The target was the CRISPR-associated endoribonuclease Cas2 from Alphaproteobacteria, a protein of prokaryotic adaptive immunity. Its site comprised a face of beta strands and a neighbouring helix, with adjoining loops.

Target sequence: MWIFVMFDLPVDTKAHAREATKFREFLLDQGFEKSQFSVYARFCNGKEQFETYMRRIEANLPQRGDIHVLSFTDRQYENIVRFSGQRKRRPKKNPDQLALF

Starting binder, an 82-residue helical miniprotein: SEIEKALITEALLVYALEENPYVTEEELEEARRSAERFVEAAEKVREPNSPEFREAQRLHEAFVKLVMRLLRRAERRARAAQ

Predicted structure:
Amino acid sequence: MWIFVMFDLPVDTKAHAREATKFREFLLDQGFEKSQFSVYARFCNGKEQFETYMRRIEANLPQRGDIHVLSFTDRQYENIVRFSGQRKRRPKKNPDQLALF
Amino acid sequence: SEIEKALITEALLVYALEENPYVTEEELEEARRSAERFVEAAEKVREPNSPEFREAQRLHEAFVKLVMRLLRRAERRARAAQ
């Protein structure tokens, strides 16, 4: 199971900038890897570990900003990685005909 | 590599939009076009810190911001439907 954290945090004041930095450092300290600007990812071995990370994130939320947390199953992640590694575009959503290879 | 991580991220985020019942087909197509622009730029990258790499980063960043906006709209629609 994979957890993705995306956020857009205000940095318009020194206090907001400190909160944003603190949240980023917290995610890194919890073993998340930054994949791109403001997108962090971590693997979880199961639902119990996912719920633990969710509680930690909730306890460490900055006071302001937009934060989205997404989860993906190992199957969903592995299917995506296989097709992206082949450099084929994903077809438009069409469940019946297109090969993804 | 950073490009490979970004490609995986873009594919997973498009999938998340596809699965969201409050994301419109027009919005999903907008996200797909943004992801396609990144993929095309990423194919040109040969080395880090190149102009091609910076353009790919810019396009990926724009895509992520778009996805966040669409997810926020979808959440508002979901709340309004309750």

In the starting model, binder helix 1 lay against target F4, F72, Y77 and I80, while helix 3 covered target M6, V39 and H68. Each mutant was made from, and compared with, the best design so far, called the parent sequence. All structures and binding outcomes here were computed, and none was measured.

## Mutant 1

L7Y+A11L+H60F increased predicted affinity. Binder L7 had only grazed target S84, whereas tyrosine rested against S84 and R87. Binder L11 extended alanine's contact with target I80 to F83 and S84, and on helix 3, F60 kept target Q36 and added V39. The larger side chains probably buried more surface, although the pose also shifted. All three mutations were carried forward.

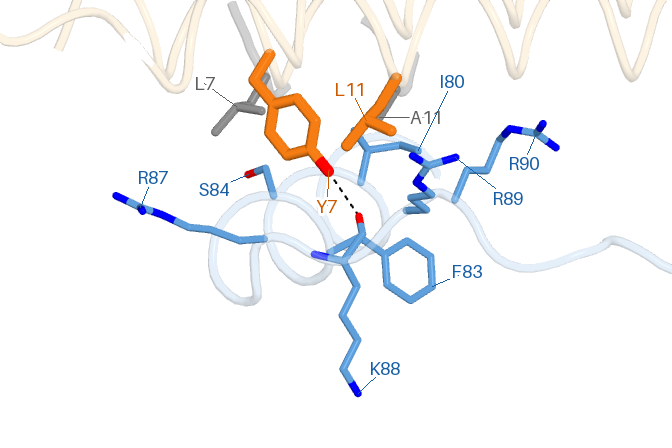
A11L and L7Y near target I80, F83, S84 and R87, with old side chains gray, new ones orange and target residues blue. These views use one predicted model apiece and draw its polar contacts as dashes; only those that persist from model to model count as bonds in the text.

## Mutant 2

L12I+E19D+R72Y scored below the parent sequence. Binder I12 kept leucine's hydrophobic neighbours, target F4, F72, Y77 and I80, and D19 picked up target N94 and P95. However, tyrosine could not replace the salt bridge from binder R72 to target D66, and binder A16 left target F72. Either loss may have mattered.

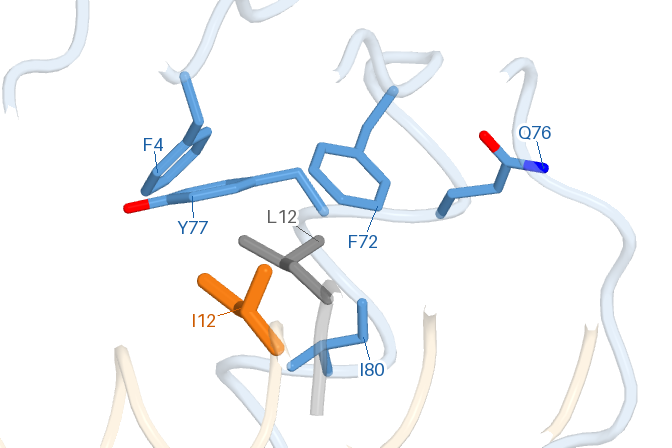
L12I among target F4, F72, Y77 and I80.

## Mutant 3

With F38H+V64Q+K65M, predicted affinity rose sharply. Binder V64 had made nonpolar contact with target M6 and V39; glutamine instead hydrogen-bonded to the backbone of target F7 and S38. Binder M65 lay against target D8 as lysine had, and position 38 stayed off the interface. The new hydrogen bonds were the likeliest explanation, though not tested alone. This mutant became the parent sequence.

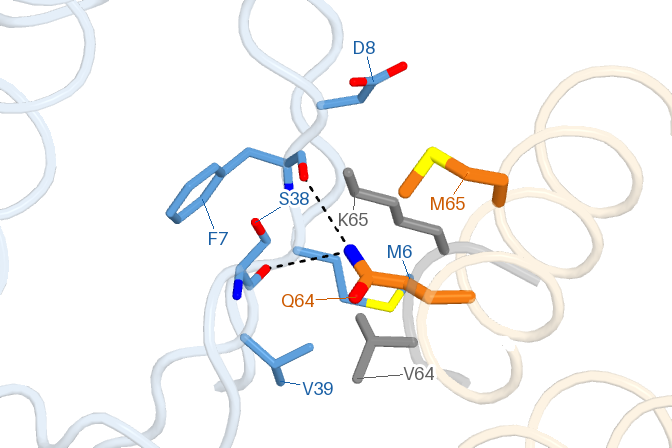
V64Q and K65M beside target F7, D8 and S38.

## Mutant 4

V14I+L70I+R76E left predicted affinity essentially unchanged. None of these binder positions held a steady target contact before or after, which fitted the neutral result. The parent sequence was retained.

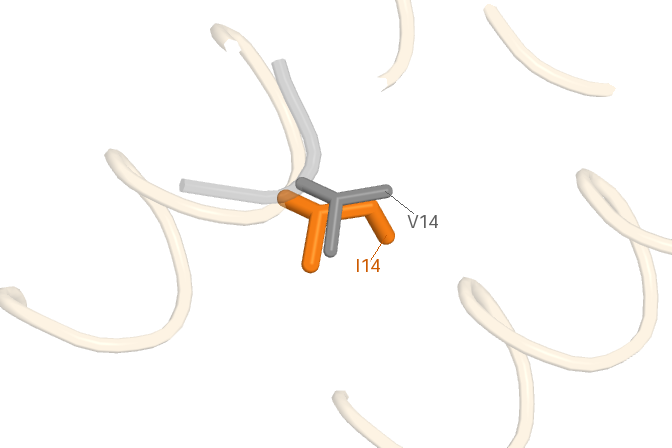
V14I, with no target residue close enough to draw.

## Mutant 5

Predicted affinity decreased with Y15E+Q64V+M65H. Binder Y15 had leaned on target F72 and hydrogen-bonded to Q76, but glutamate made only glancing contact. Valine at binder position 64 could not make glutamine's hydrogen bonds, while H65 stayed against target D8. Binder Y7 also lost target S84 and R87, so several anchors weakened together.

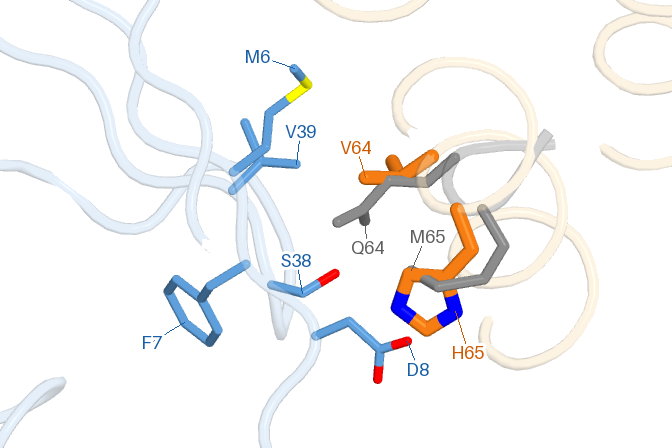
Q64V and M65H near target M6, D8 and V39.

## Mutant 6

L11N+L12R+F60Y scored far below the parent sequence. No reliable binding mode emerged, so new contacts could not be read. Binder L11 and L12 had covered the hydrophobic patch around target I80, where burying an amide and a charge would probably be costly.

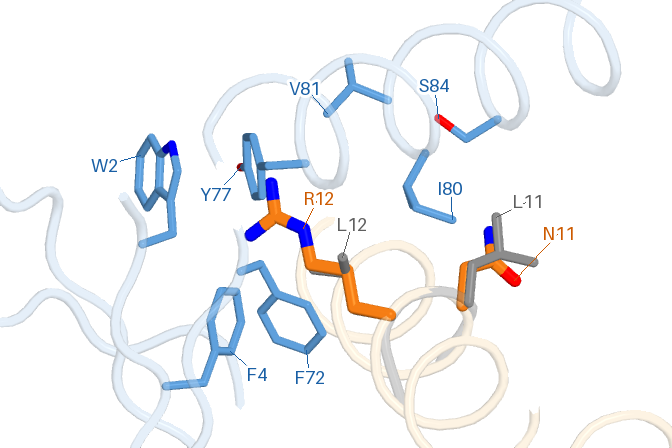
L12R and L11N overlaid on the earlier pose, near target F4, F72 and I80.

## Mutant 7

Y7L+Y15L+Q64V lowered predicted affinity. Binder L7 lost tyrosine's hydrogen bond to target R87. Binder L15 still touched target F72 and Q76 but could not hydrogen-bond, and V64 traded its bonds to the target backbone for nonpolar contact with F37 and V39. Hydrophobic contact alone apparently did not replace these polar links.

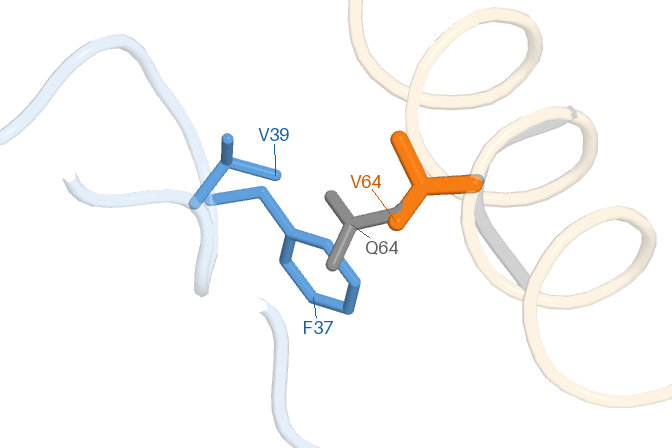
Q64V near target F37 and V39, with the old binder overlaid on the new pose.

## Mutant 8

For Y15F+F60L+L71M, predicted affinity fell steeply. Binder F15 kept the ring contacts but lacked the hydroxyl that had bonded to target Q76. The smaller L60 lost target V39 and only skimmed Q36, and binder Q64 switched its backbone bonding from target F7 and S38 to F37. Binder M71 added target H68, evidently without compensating.

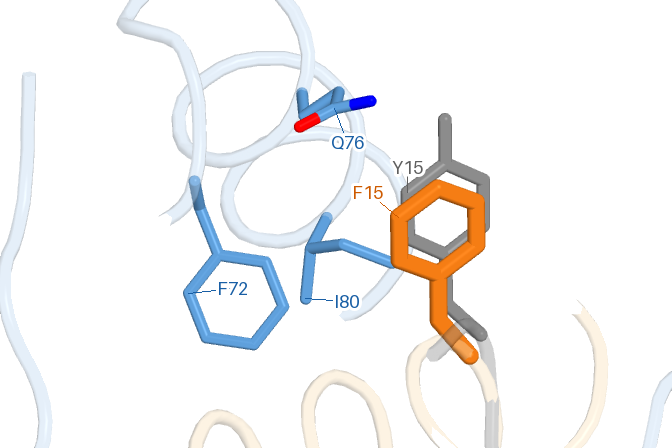
Y15F beside target F72, Q76 and I80.

## Mutant 9

E4K+L11E+A42Y scored below the parent sequence. Reversing the charge at binder position 4 broke a salt bridge with target K88. Binder E11 formed one with target R87 but gave up F83 and S84, and binder Y7 lost its hold on R87. Y42, on binder helix 2, made no steady contact. The new ion pair seemed a poor trade for these losses.

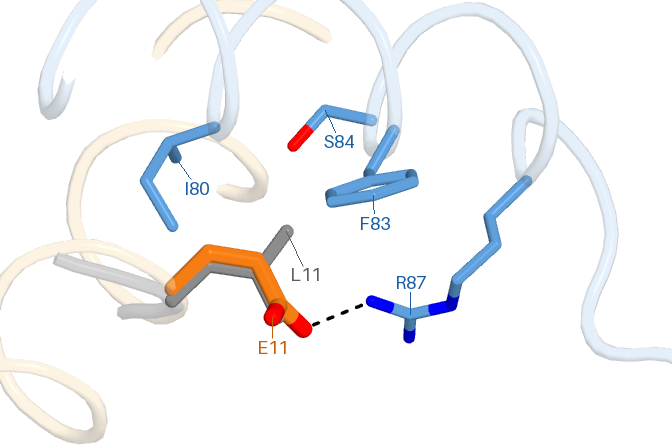
L11E near target I80, F83, S84 and R87.

## Mutant 10

A large decrease in predicted affinity followed T9N+L12V+F60L, and the binder could not be placed with confidence. In the parent sequence, binder T9 had hydrogen-bonded to target S35 and, like F60, touched target Q36 and V39. Disturbing that region while shortening L12 may have loosened both contacting helices.

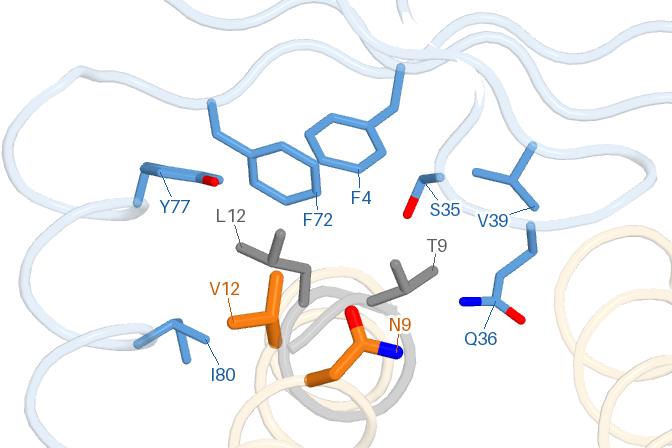
T9N and L12V overlaid on the earlier pose, near target F4, S35, Q36 and F72.

## Mutant 11

L11A+L12A+M68L greatly reduced predicted affinity. Binder A11 hardly reached target I80, F83 and S84, and A12 lost target Y77, suggesting an underfilled hydrophobic patch. On helix 3, binder L68 gained target D8 but lost methionine's contacts with F7 and D66.

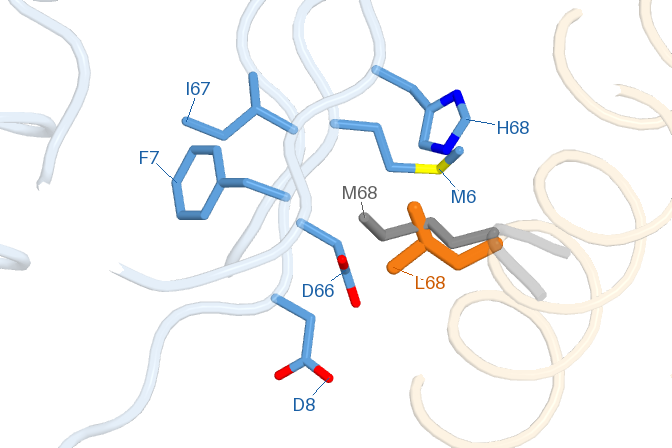
M68L near target M6, F7, D8 and D66.

## Mutant 12

Y15G+E43H+M68L scored well below the parent sequence. Glycine removed binder Y15's contacts with target F72 and Q76, and may also have destabilized helix 1. Binder L68 again lost target D66. A new hydrogen bond from binder H43 to target R87 did not rescue the mutant.

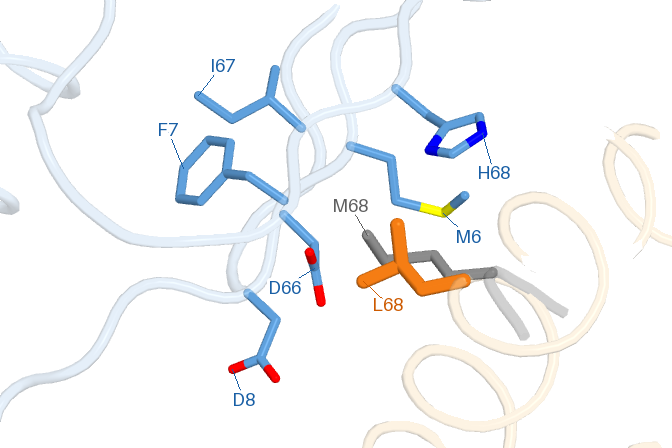
M68L beside target M6, F7, D8 and H68.

## Mutant 13

Predicted affinity dropped markedly with E4L+K5R+E75Q. Binder L4 touched target S84 but forfeited the salt bridge to K88. Binder R5 remained as peripheral as lysine, and Q75 lost a faint contact with target H68. Each mutation could have favored repulsion from this basic target or left it unchanged, but the contacts did not fully explain so large a drop.

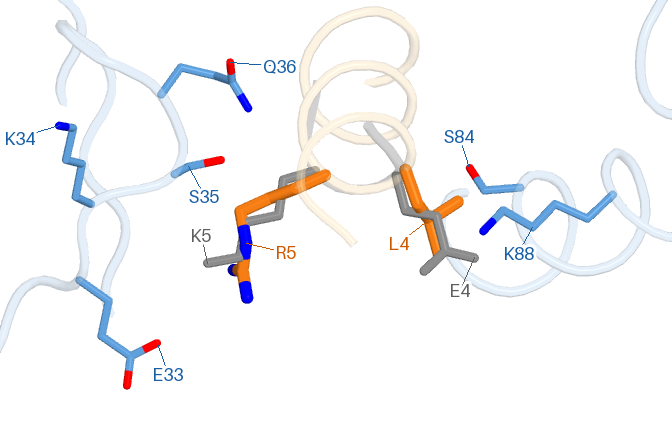
K5R and E4L near target K34, Q36, S84 and K88.

## Mutant 14

V39I+Q64L+V67F decreased predicted affinity. Binder I39 stayed marginal, and F67 gained hydrophobic contact with target M6 and L70. Binder L64, however, exchanged the hydrogen bonds to the target backbone for contact with M6 and V39. The pose shifted, and binder Y7 lost its bond to target R87. Extra nonpolar bulk again seemed not to repay lost hydrogen bonds.

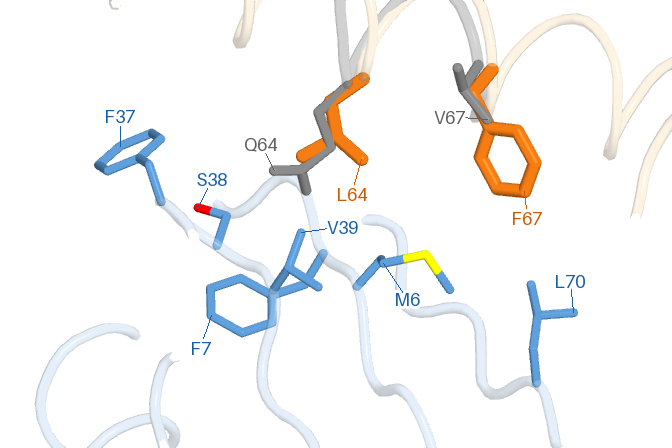
Q64L and V67F near target M6, F7, S38 and L70.

## Mutant 15

I3V+E43L+L71W scored far below the parent sequence. Binder positions 3 and 43 had no steady target contact, and W71 kept target L70 while adding H68. The contacts did not account for the outcome; tryptophan may have been too bulky for this flat strand surface.

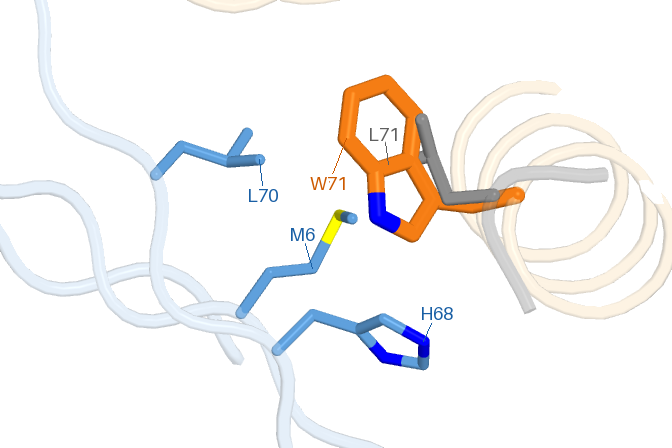
L71W beside target M6, H68 and L70.

## Mutant 16

K5H+A6Q+L11W caused a steep decline in predicted affinity. Binder H5 stayed peripheral, Q6 settled against target Q36, and W11 reached further, to target R89, R90 and P91. But the pose shifted, and binder Y7 and Q64 lost their hydrogen bonds to target R87, F7 and S38. The large indole may have pushed the binder out of register.

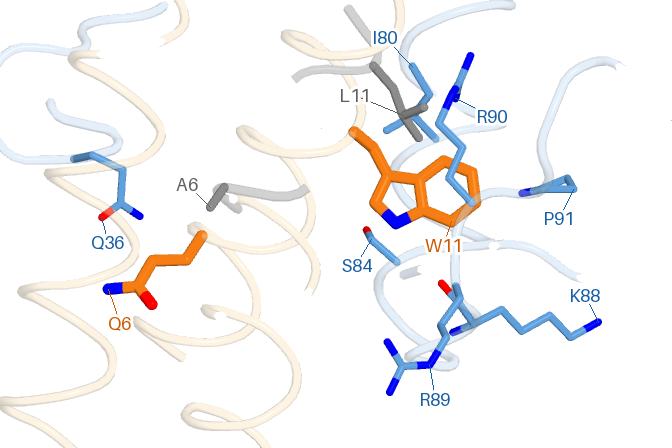
L11W and A6Q near target Q36, I80, R89 and R90.

## Mutant 17

With L11E+Y15W+Q64V, predicted affinity decreased substantially. Binder E11 kept only target I80, and W15 moved toward target N79 and I80, losing F72 and the hydrogen bond to Q76. Binder V64 again lacked the backbone bonds. With several anchors altered, no single cause could be assigned.

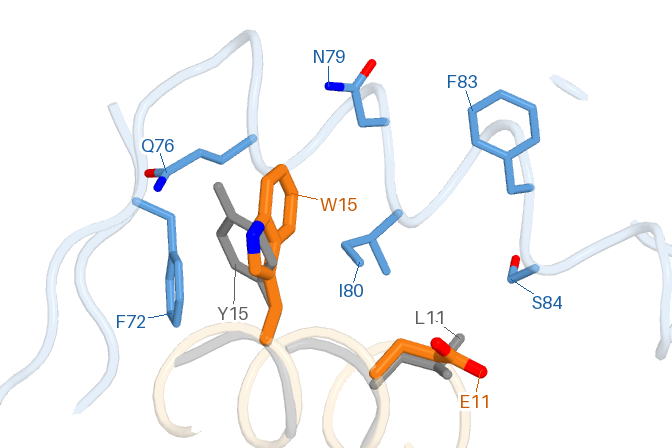
L11E and Y15W near target F72, Q76, N79 and I80.

## Mutant 18

L12A+A16S+F60D scored far below the parent sequence and gave no dependable complex. Binder L12 and A16 had both touched target F72, and F60 had covered target V39. Smaller or more polar replacements probably stripped away too much hydrophobic contact.

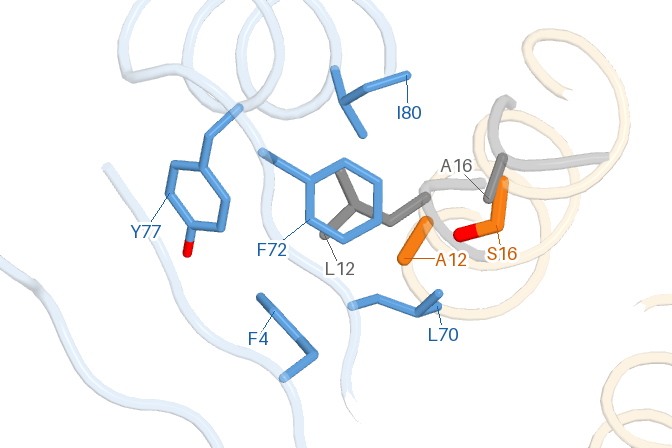
L12A and A16S overlaid on the earlier pose, near target F4, F72 and Y77.

## Mutant 19

E10A+V14I+R73E increased predicted affinity. Binder positions 10 and 73 had no steady target contact before or after. Binder I14 brushed the target's terminal F101, which now also met binder L11, while binder T9 lost target Q36 and V39. Recruiting that aromatic ring may have helped, but V14I had also been in the neutral mutant 4 and could not be credited alone. All three mutations were kept.

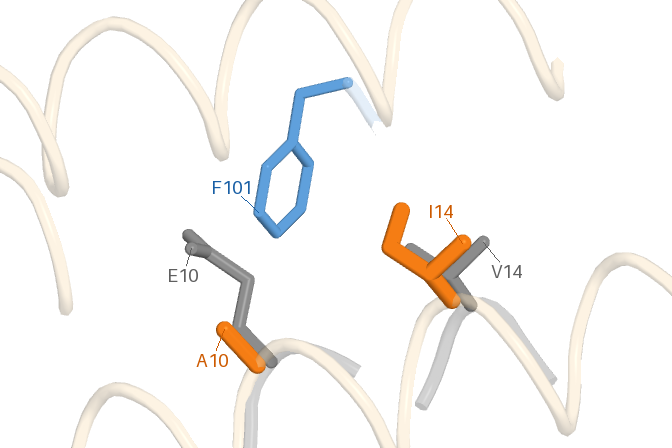
V14I and E10A with target F101.

## The final design and what the target favored

Mutant 19 was the best overall, combining the mutations of mutants 1, 3 and 19. It scored far above the starting binder, with a confidently predicted interface.

Final sequence: SEIEKAYITALLLIYALEENPYVTEEELEEARRSAERHVEAAEKVREPNSPEFREAQRLFEAFQMLVMRLLREAERRARAAQ

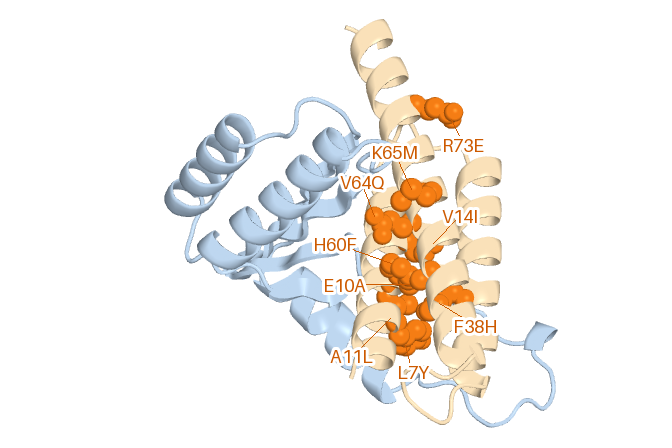
The final complex, with the target pale blue, the binder pale orange and side chains changed from the start as orange spheres.

The predictions favored a hydrophobic centre with medium-sized side chains: binder L12 against target F4, F72, Y77 and I80, and L11 against target I80, F83 and S84. Aromatic residues flanked it, with binder Y7 on target S84 and F101, Y15 on target F72 with its hydroxyl bonded to Q76, and F60 on target Q36.

Along the strands, the models preferred binder Q64, whose amide bonded to the backbone of target F7 and S38, and flexible M68 over target M6, F7 and D66. Binder T9 hydrogen-bonded to target S35, and salt bridges joined binder E4 to target K88 and binder R72 to target D66.

Mutants scored lower when they carried small or polar residues at binder positions 11 and 12, tryptophan at 11, 15 or 71, a nonpolar residue at 64, or any tested replacement for Y15 or F60, and when they removed either salt bridge. Because mutations always came in groups, these were patterns rather than isolated effects, but the predictions favored preserving the hydrogen bonds and ion pairs over simply adding bulk.